# Recognition of a YcfA-like protein by an antibody Fv

The site on this YcfA-like protein from Marine Group I mixes nonpolar side chains with charged and hydrogen-bonding groups, spread across strands, loops and a helical surface. The chemical problem for an antibody is to bury the nonpolar patches while compensating the polar groups beside them for the water they lose.

Target sequence: MKIKDYPELSWKQIQQVLENKGYVEIQMNEKCYIHLQKDKKNVRIIKVEKVPRLFLQHIINETRIPIEAFVNAK

Starting Fv: VH: EVQLQQSGAELVRPGALVKLSCKASGFTVSDYNMHWVKQRPEQGLELIGWILPRFDLIIYDPKFQDKASITADTSSNTAYLQLSSLTSEDTAVYYCARMDFFYLRYWGQGTTLTVSS VL: DIKMTQSPSSMSASLGESVTITCKASRDIYSVLSWYQQKPWKSPKTLIYYTDKLADGVPSRFSGSGSGQDYSLTISSLESDDTATYYCLQTFSDLPTFGSGTKLELK

All structures and outcomes here are computed predictions, and binding has not been measured. The prefixes H: and L: mark the antibody's heavy and light chains, while target residues have no prefix. Numbering runs sequentially along each chain and follows no antibody scheme. Each variant is made from and compared with the template, the best design up to that point.

## 1. L to W at position H:57

In CDR-H2, H:L57 rests against C32 and I46. The change is predicted to weaken binding greatly. No reliable bound arrangement emerges, so the new contacts are unknown, but an indole may be too bulky for the space that leucine fills.

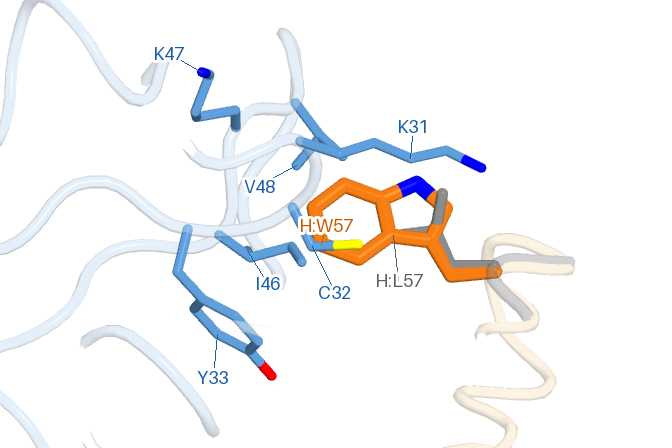
L to W at H:57, overlaid on the template's pose near C32, I46 and V48, with the old side chain gray, the new one orange and target residues blue. In every panel, a dashed line is a polar contact in that particular model; only those that persist from model to model count as bonds in the text.

## 2. N to R at position H:33 and D to N at position L:94

H:N33 hydrogen-bonds to Y33. L:D94 lies against E30 and C32 and hydrogen-bonds along the loop from E30 to C32, despite sharing the charge of E30.

The calculation strongly disfavors the pair and cannot place the antibody with confidence. Arginine may crowd Y33, or the neutral amide may hold the loop less well than a carboxylate. The two effects cannot be separated.

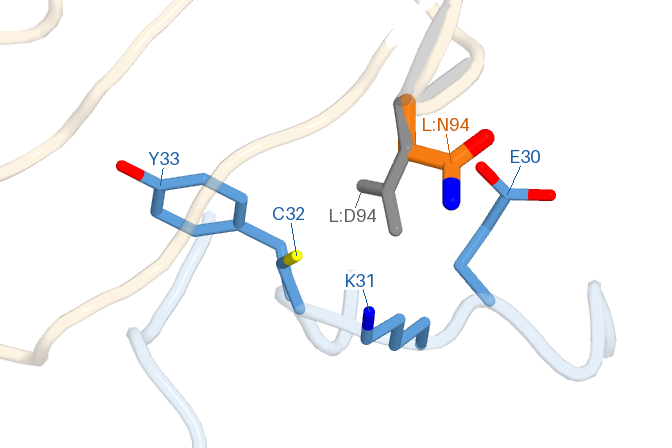
D to N at L:94, overlaid on the template's pose beside E30, K31, C32 and Y33.

## 3. D to G at position H:31

H:D31, in CDR-H1, contacts L54 on the helical surface. Removing its side chain is predicted to weaken binding. The antibody repositions and the glycine backbone bonds to N61, but H:F102 trades R44 for H58, and L:Y30 loses its I26 contact and its backbone bond to N42. Glycine's flexibility may unsettle the loop.

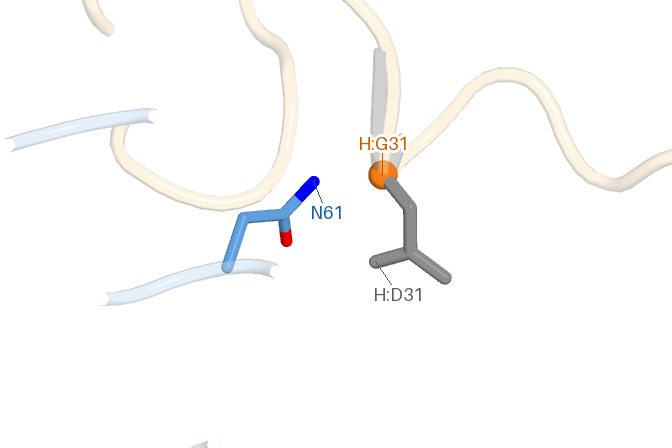
D to G at H:31 near N61, with the template overlaid on the new pose.

## 4. D to Y at position H:31 and D to S at position L:94

These aspartates touch L54 and the E30 loop, respectively. Replacing both is disfavored by the calculation.

In the altered pose, H:Y31 finds no lasting partner. H-bonds join L:S94 to E30, and the serine touches C32 and Y33, but the bonds to the K31 and C32 backbone are gone. Relief of the charge repulsion apparently fails to cover the losses, which could stem from either change.

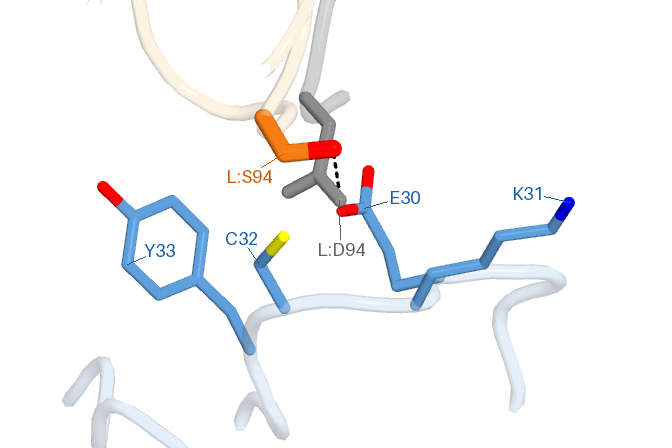
D to S at L:94, with E30, K31, C32 and Y33.

## 5. L to F at position H:52 and S to N at position L:31

H:L52 sits against I46, whereas L:S31 makes no consistent contact with the target. Together the changes are predicted to strengthen binding, and both enter the template.

H:F52 keeps I46 and also reaches F55. Elsewhere H:F101 meets F55, and L:D94 adds a bond to the Y33 backbone. A fuller aromatic cluster is the likely explanation, since L:N31 remains unengaged, although neither change is tested alone.

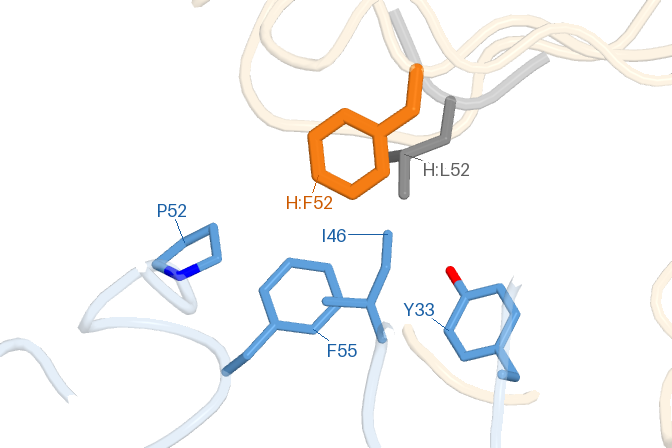
L to F at H:52, with Y33, I46, P52 and F55.

## 6. F to N at position H:101

In CDR-H3, H:F101 lays its ring against F55 and H58 while its backbone bonds to R44. Asparagine is disfavored here. It makes no persistent contact, the antibody moves, and L:T91 and L:F92 lose their respective links to R44 and M28. A small amide is probably a poor substitute for a broad nonpolar face.

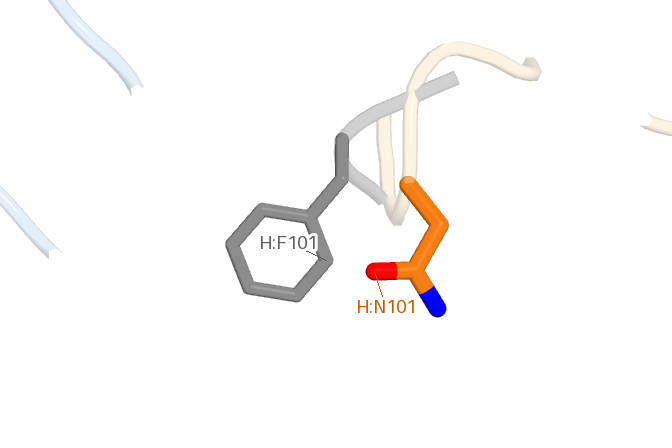
F to N at H:101, with the template overlaid on the new pose and no target residue near enough to draw.

## 7. D to K at position H:31 and W to L at position H:50

H:D31 now only grazes F55, while H:W50 covers C32 and Y33. A large weakening of binding is predicted, and no dependable complex is obtained. Loss of the wide indole surface is a plausible cause, but the charge reversal at H:31 may contribute.

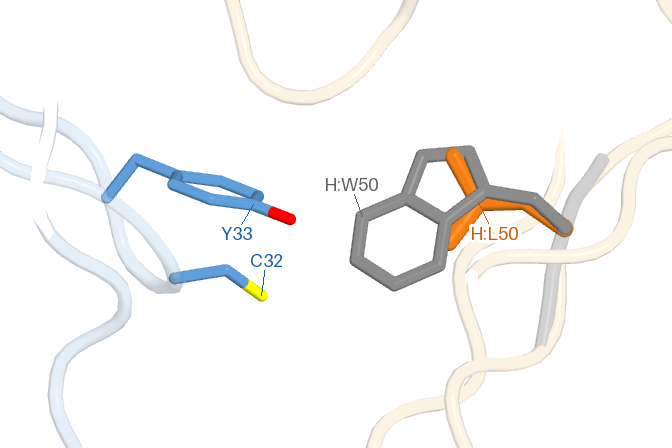
W to L at H:50, overlaid on the template's pose beside C32 and Y33.

## 8. M to Y at position H:99

H:M99, in CDR-H3, makes marginal contact with R44. The calculation disfavors tyrosine. The new ring reaches L54, but the antibody settles differently and H:F101 loses its backbone bond to R44. Accommodating a rigid ring in place of a flexible chain seems to cost more than the contact returns.

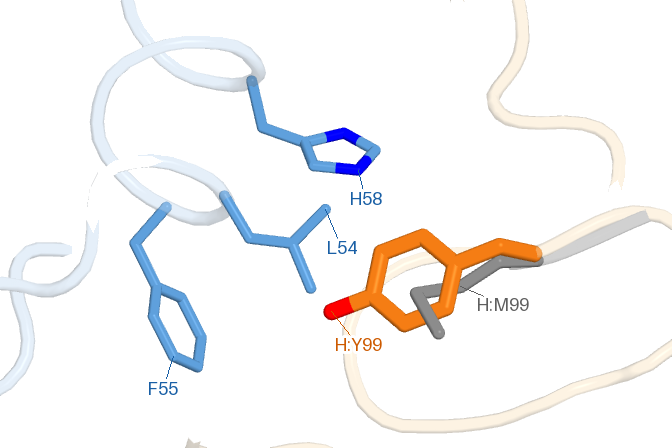
M to Y at H:99 near L54, F55 and H58, with the template overlaid on the new pose.

## 9. F to P at position H:101

The template's H:F101 joins F55 and H58 to the strand residue R44. Proline is predicted to weaken binding. It retains only H58, and as the complex rearranges, the light chain gives up contacts with N42, R44 and M28. Taken with the asparagine result, this suggests that the position needs a side chain large enough to reach F55.

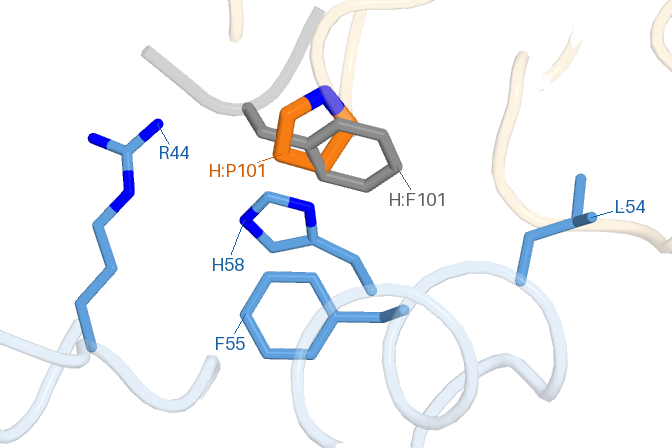
F to P at H:101, with R44, L54, F55 and H58.

## 10. F to Y at position L:92

L:F92, in CDR-L3, nestles among I26, M28 and H35, with its backbone bonded to H35. The added hydroxyl is strongly disfavored by the calculation.

Tyrosine gains hydrogen bonds to Q27 and the I26 backbone and keeps the bond to H35, but it no longer lies against M28 or H35. Satisfying the hydroxyl may draw the ring out of its seat, though the contacts alone hardly explain so large a penalty.

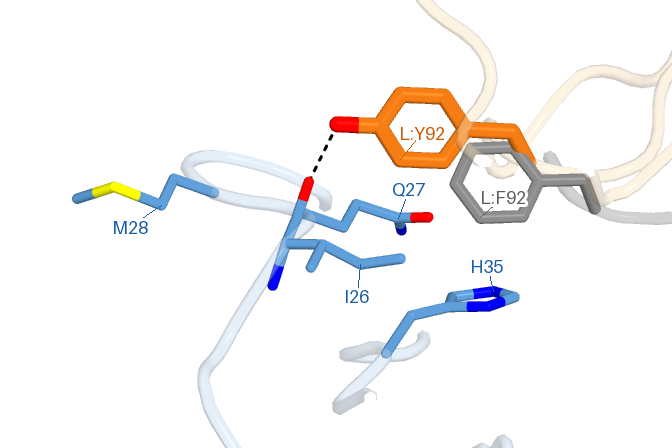
F to Y at L:92, with I26, Q27, M28 and H35.

## 11. N to Q at position H:33

H:N33 offers Y33 a hydrogen bond, and glutamine carries the same amide one methylene farther out. The calculation favors this variant, which becomes the template.

H:Q33 preserves the bond and also rests against Y33. H:W50 leaves that residue, H:F102 gains E62, and some light-chain bonds to N42 lapse. The extra length probably improves the fit to Y33 without the bulk or charge of arginine.

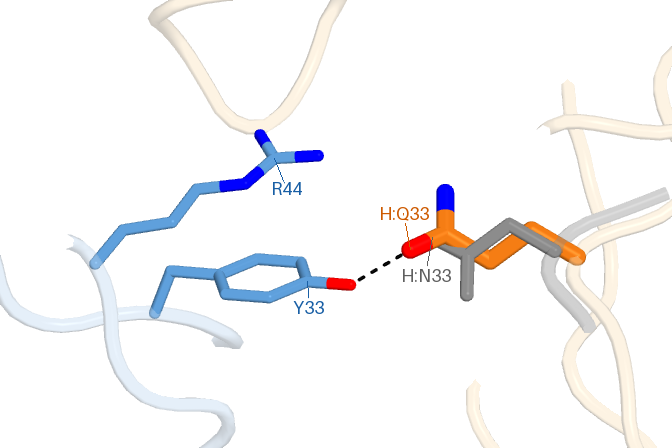
N to Q at H:33, with Y33 and R44.

## 12. S to E at position L:93

L:S93 lies at the fringe of M28, E30 and R44. Predicted binding is essentially unchanged, and the template keeps serine. Glutamate contacts E30 at the price of bringing like charges together. H:Q33 gains a bond to R44 while CDR-H3 loses some helical contacts, so gains and losses may cancel.

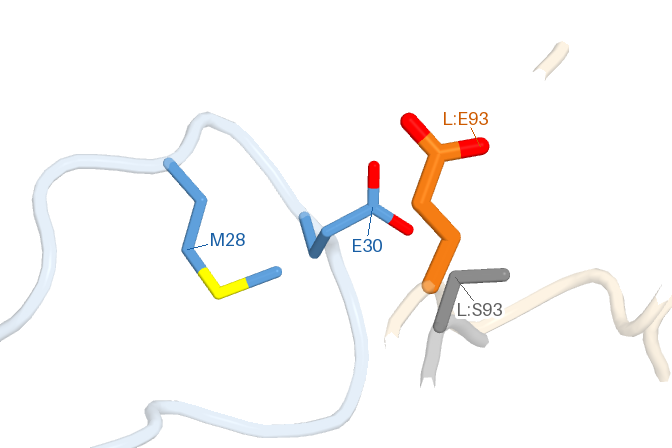
S to E at L:93, with M28 and E30.

## 13. R to G at position H:54 and D to V at position L:94

H:R54 brushes P52, and L:D94 bonds to E30 and to the backbone of K31, C32 and Y33. This combination is predicted to weaken binding severely.

H:G54 has no stable contact. L:V94 still lies along the loop and bonds through its own backbone, but its side chain cannot accept hydrogen bonds, and H:W50 and H:I59 both leave C32. Loss of the carboxylate may be responsible, as may a more flexible CDR-H2.

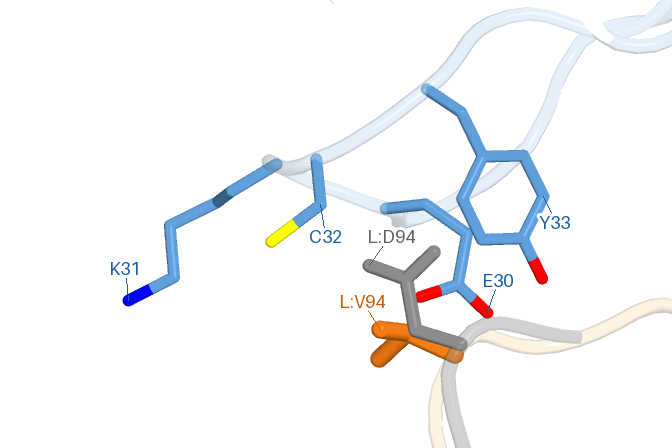
D to V at L:94, with E30, K31, C32 and Y33.

## 14. Y to E at position L:30

In CDR-L1, L:Y30 spans I26, Q37 and N42. Glutamate is disfavored by the calculation. It touches only N42, and although the heavy chain gains contacts with K31, it loses some with Y33, I46 and F55. The flat ring probably covers this patch better than a narrow, strongly hydrated acid can.

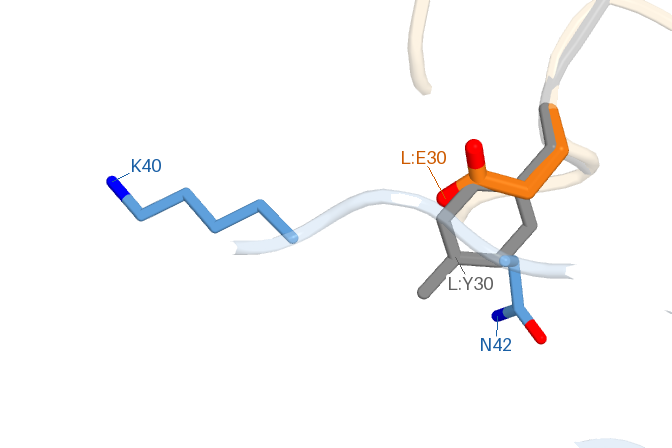
Y to E at L:30 near K40 and N42, with the template overlaid on the new pose.

## 15. V to Y at position L:32

L:V32 just reaches N42. Tyrosine is predicted to strengthen binding and is carried into the template.

It lies against both N42 and R44, and L:Y30 and L:Y50 form hydrogen bonds to N42, although the heavy chain sheds contacts with I46 and E62. The ring likely fills a gap over the strand, where an aromatic face suits the planar amide and guanidinium groups.

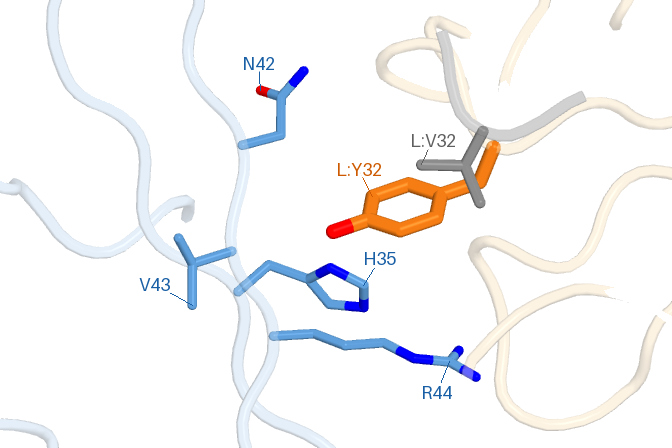
V to Y at L:32, with H35, N42, V43 and R44.

## 16. D to V at position H:31

H:D31 has only a glancing contact with F55. The calculation neither favors nor disfavors valine, so aspartate stays. Valine touches F55 just as lightly. The charge thus appears dispensable in this template, consistent with the earlier glycine penalty arising from flexibility.

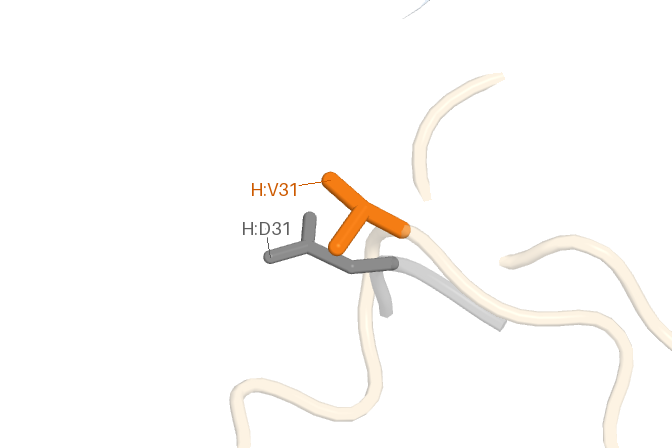
D to V at H:31, with no target residue near enough to draw.

## 17. Y to Q at position L:32

L:Y32 covers N42 and R44. With glutamine, binding is predicted to weaken. The new side chain merely skims H35, N42 and R44, and an added contact between H:F102 and R44 does not compensate. Since both valine and glutamine fall short of tyrosine, the breadth of the ring probably matters more than nonpolar character or hydrogen bonding alone.

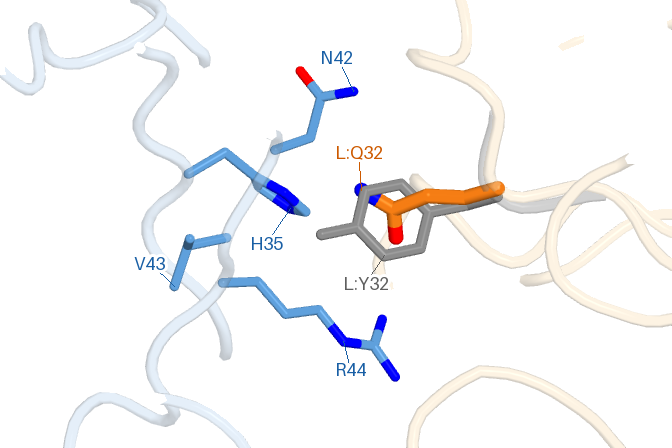
Y to Q at L:32, with H35, N42, V43 and R44.

## What the target wants from a binder

The best design is variant 15, which the calculation strongly favors over the starting Fv. It carries N to Q at H:33, L to F at H:52, S to N at L:31 and V to Y at L:32, and its interface is predicted with confidence.

Final Fv: VH: EVQLQQSGAELVRPGALVKLSCKASGFTVSDYQMHWVKQRPEQGLELIGWIFPRFDLIIYDPKFQDKASITADTSSNTAYLQLSSLTSEDTAVYYCARMDFFYLRYWGQGTTLTVSS VL: DIKMTQSPSSMSASLGESVTITCKASRDIYNYLSWYQQKPWKSPKTLIYYTDKLADGVPSRFSGSGSGQDYSLTISSLESDDTATYYCLQTFSDLPTFGSGTKLELK

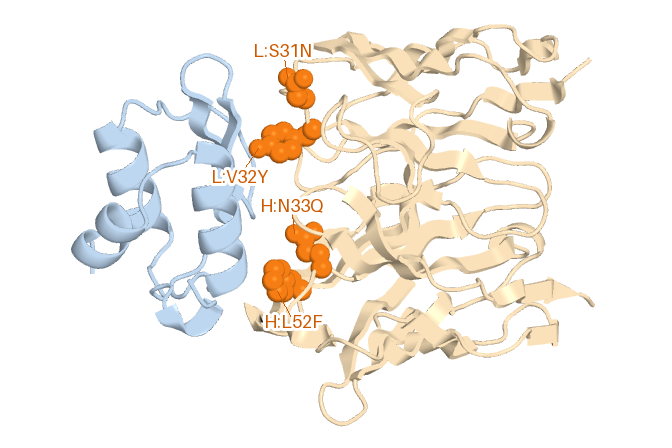
The whole final complex, with the target pale blue, the binder pale orange and the side chains that differ from the start as orange spheres.

The predictions favor aromatic side chains over much of this site. On the heavy chain, H:F52 bridges I46 and F55, and H:F101 covers L54, F55 and H58. On the light chain, L:Y30 and L:Y32 surround N42 and extend to I26 and R44, while L:F92 presents a ring without a hydroxyl to M28 and H35. H:W50, H:L57 and H:I59 supply nonpolar cover for C32, and H:F55 does so for V48 and P52, although H:55 and H:59 are never varied.

Among polar groups, the predictions favor glutamine at H:33 against Y33, and they retain the backbone bonds from H:F101 and L:T91 to R44. Aspartate at L:94 appears to suit the backbone of the E30 loop despite the nearby like charge, but every replacement for it comes with a second change. H:31 tolerates valine and L:93 tolerates glutamate, without predicted gain.

The calculation disfavors larger rings at H:57 and H:99, glycine at H:31, a hydroxyl on L:F92, and removal of the aromatic ring at H:101, L:30 or L:32. Added size is favored where it appears to extend a contact that the position already makes.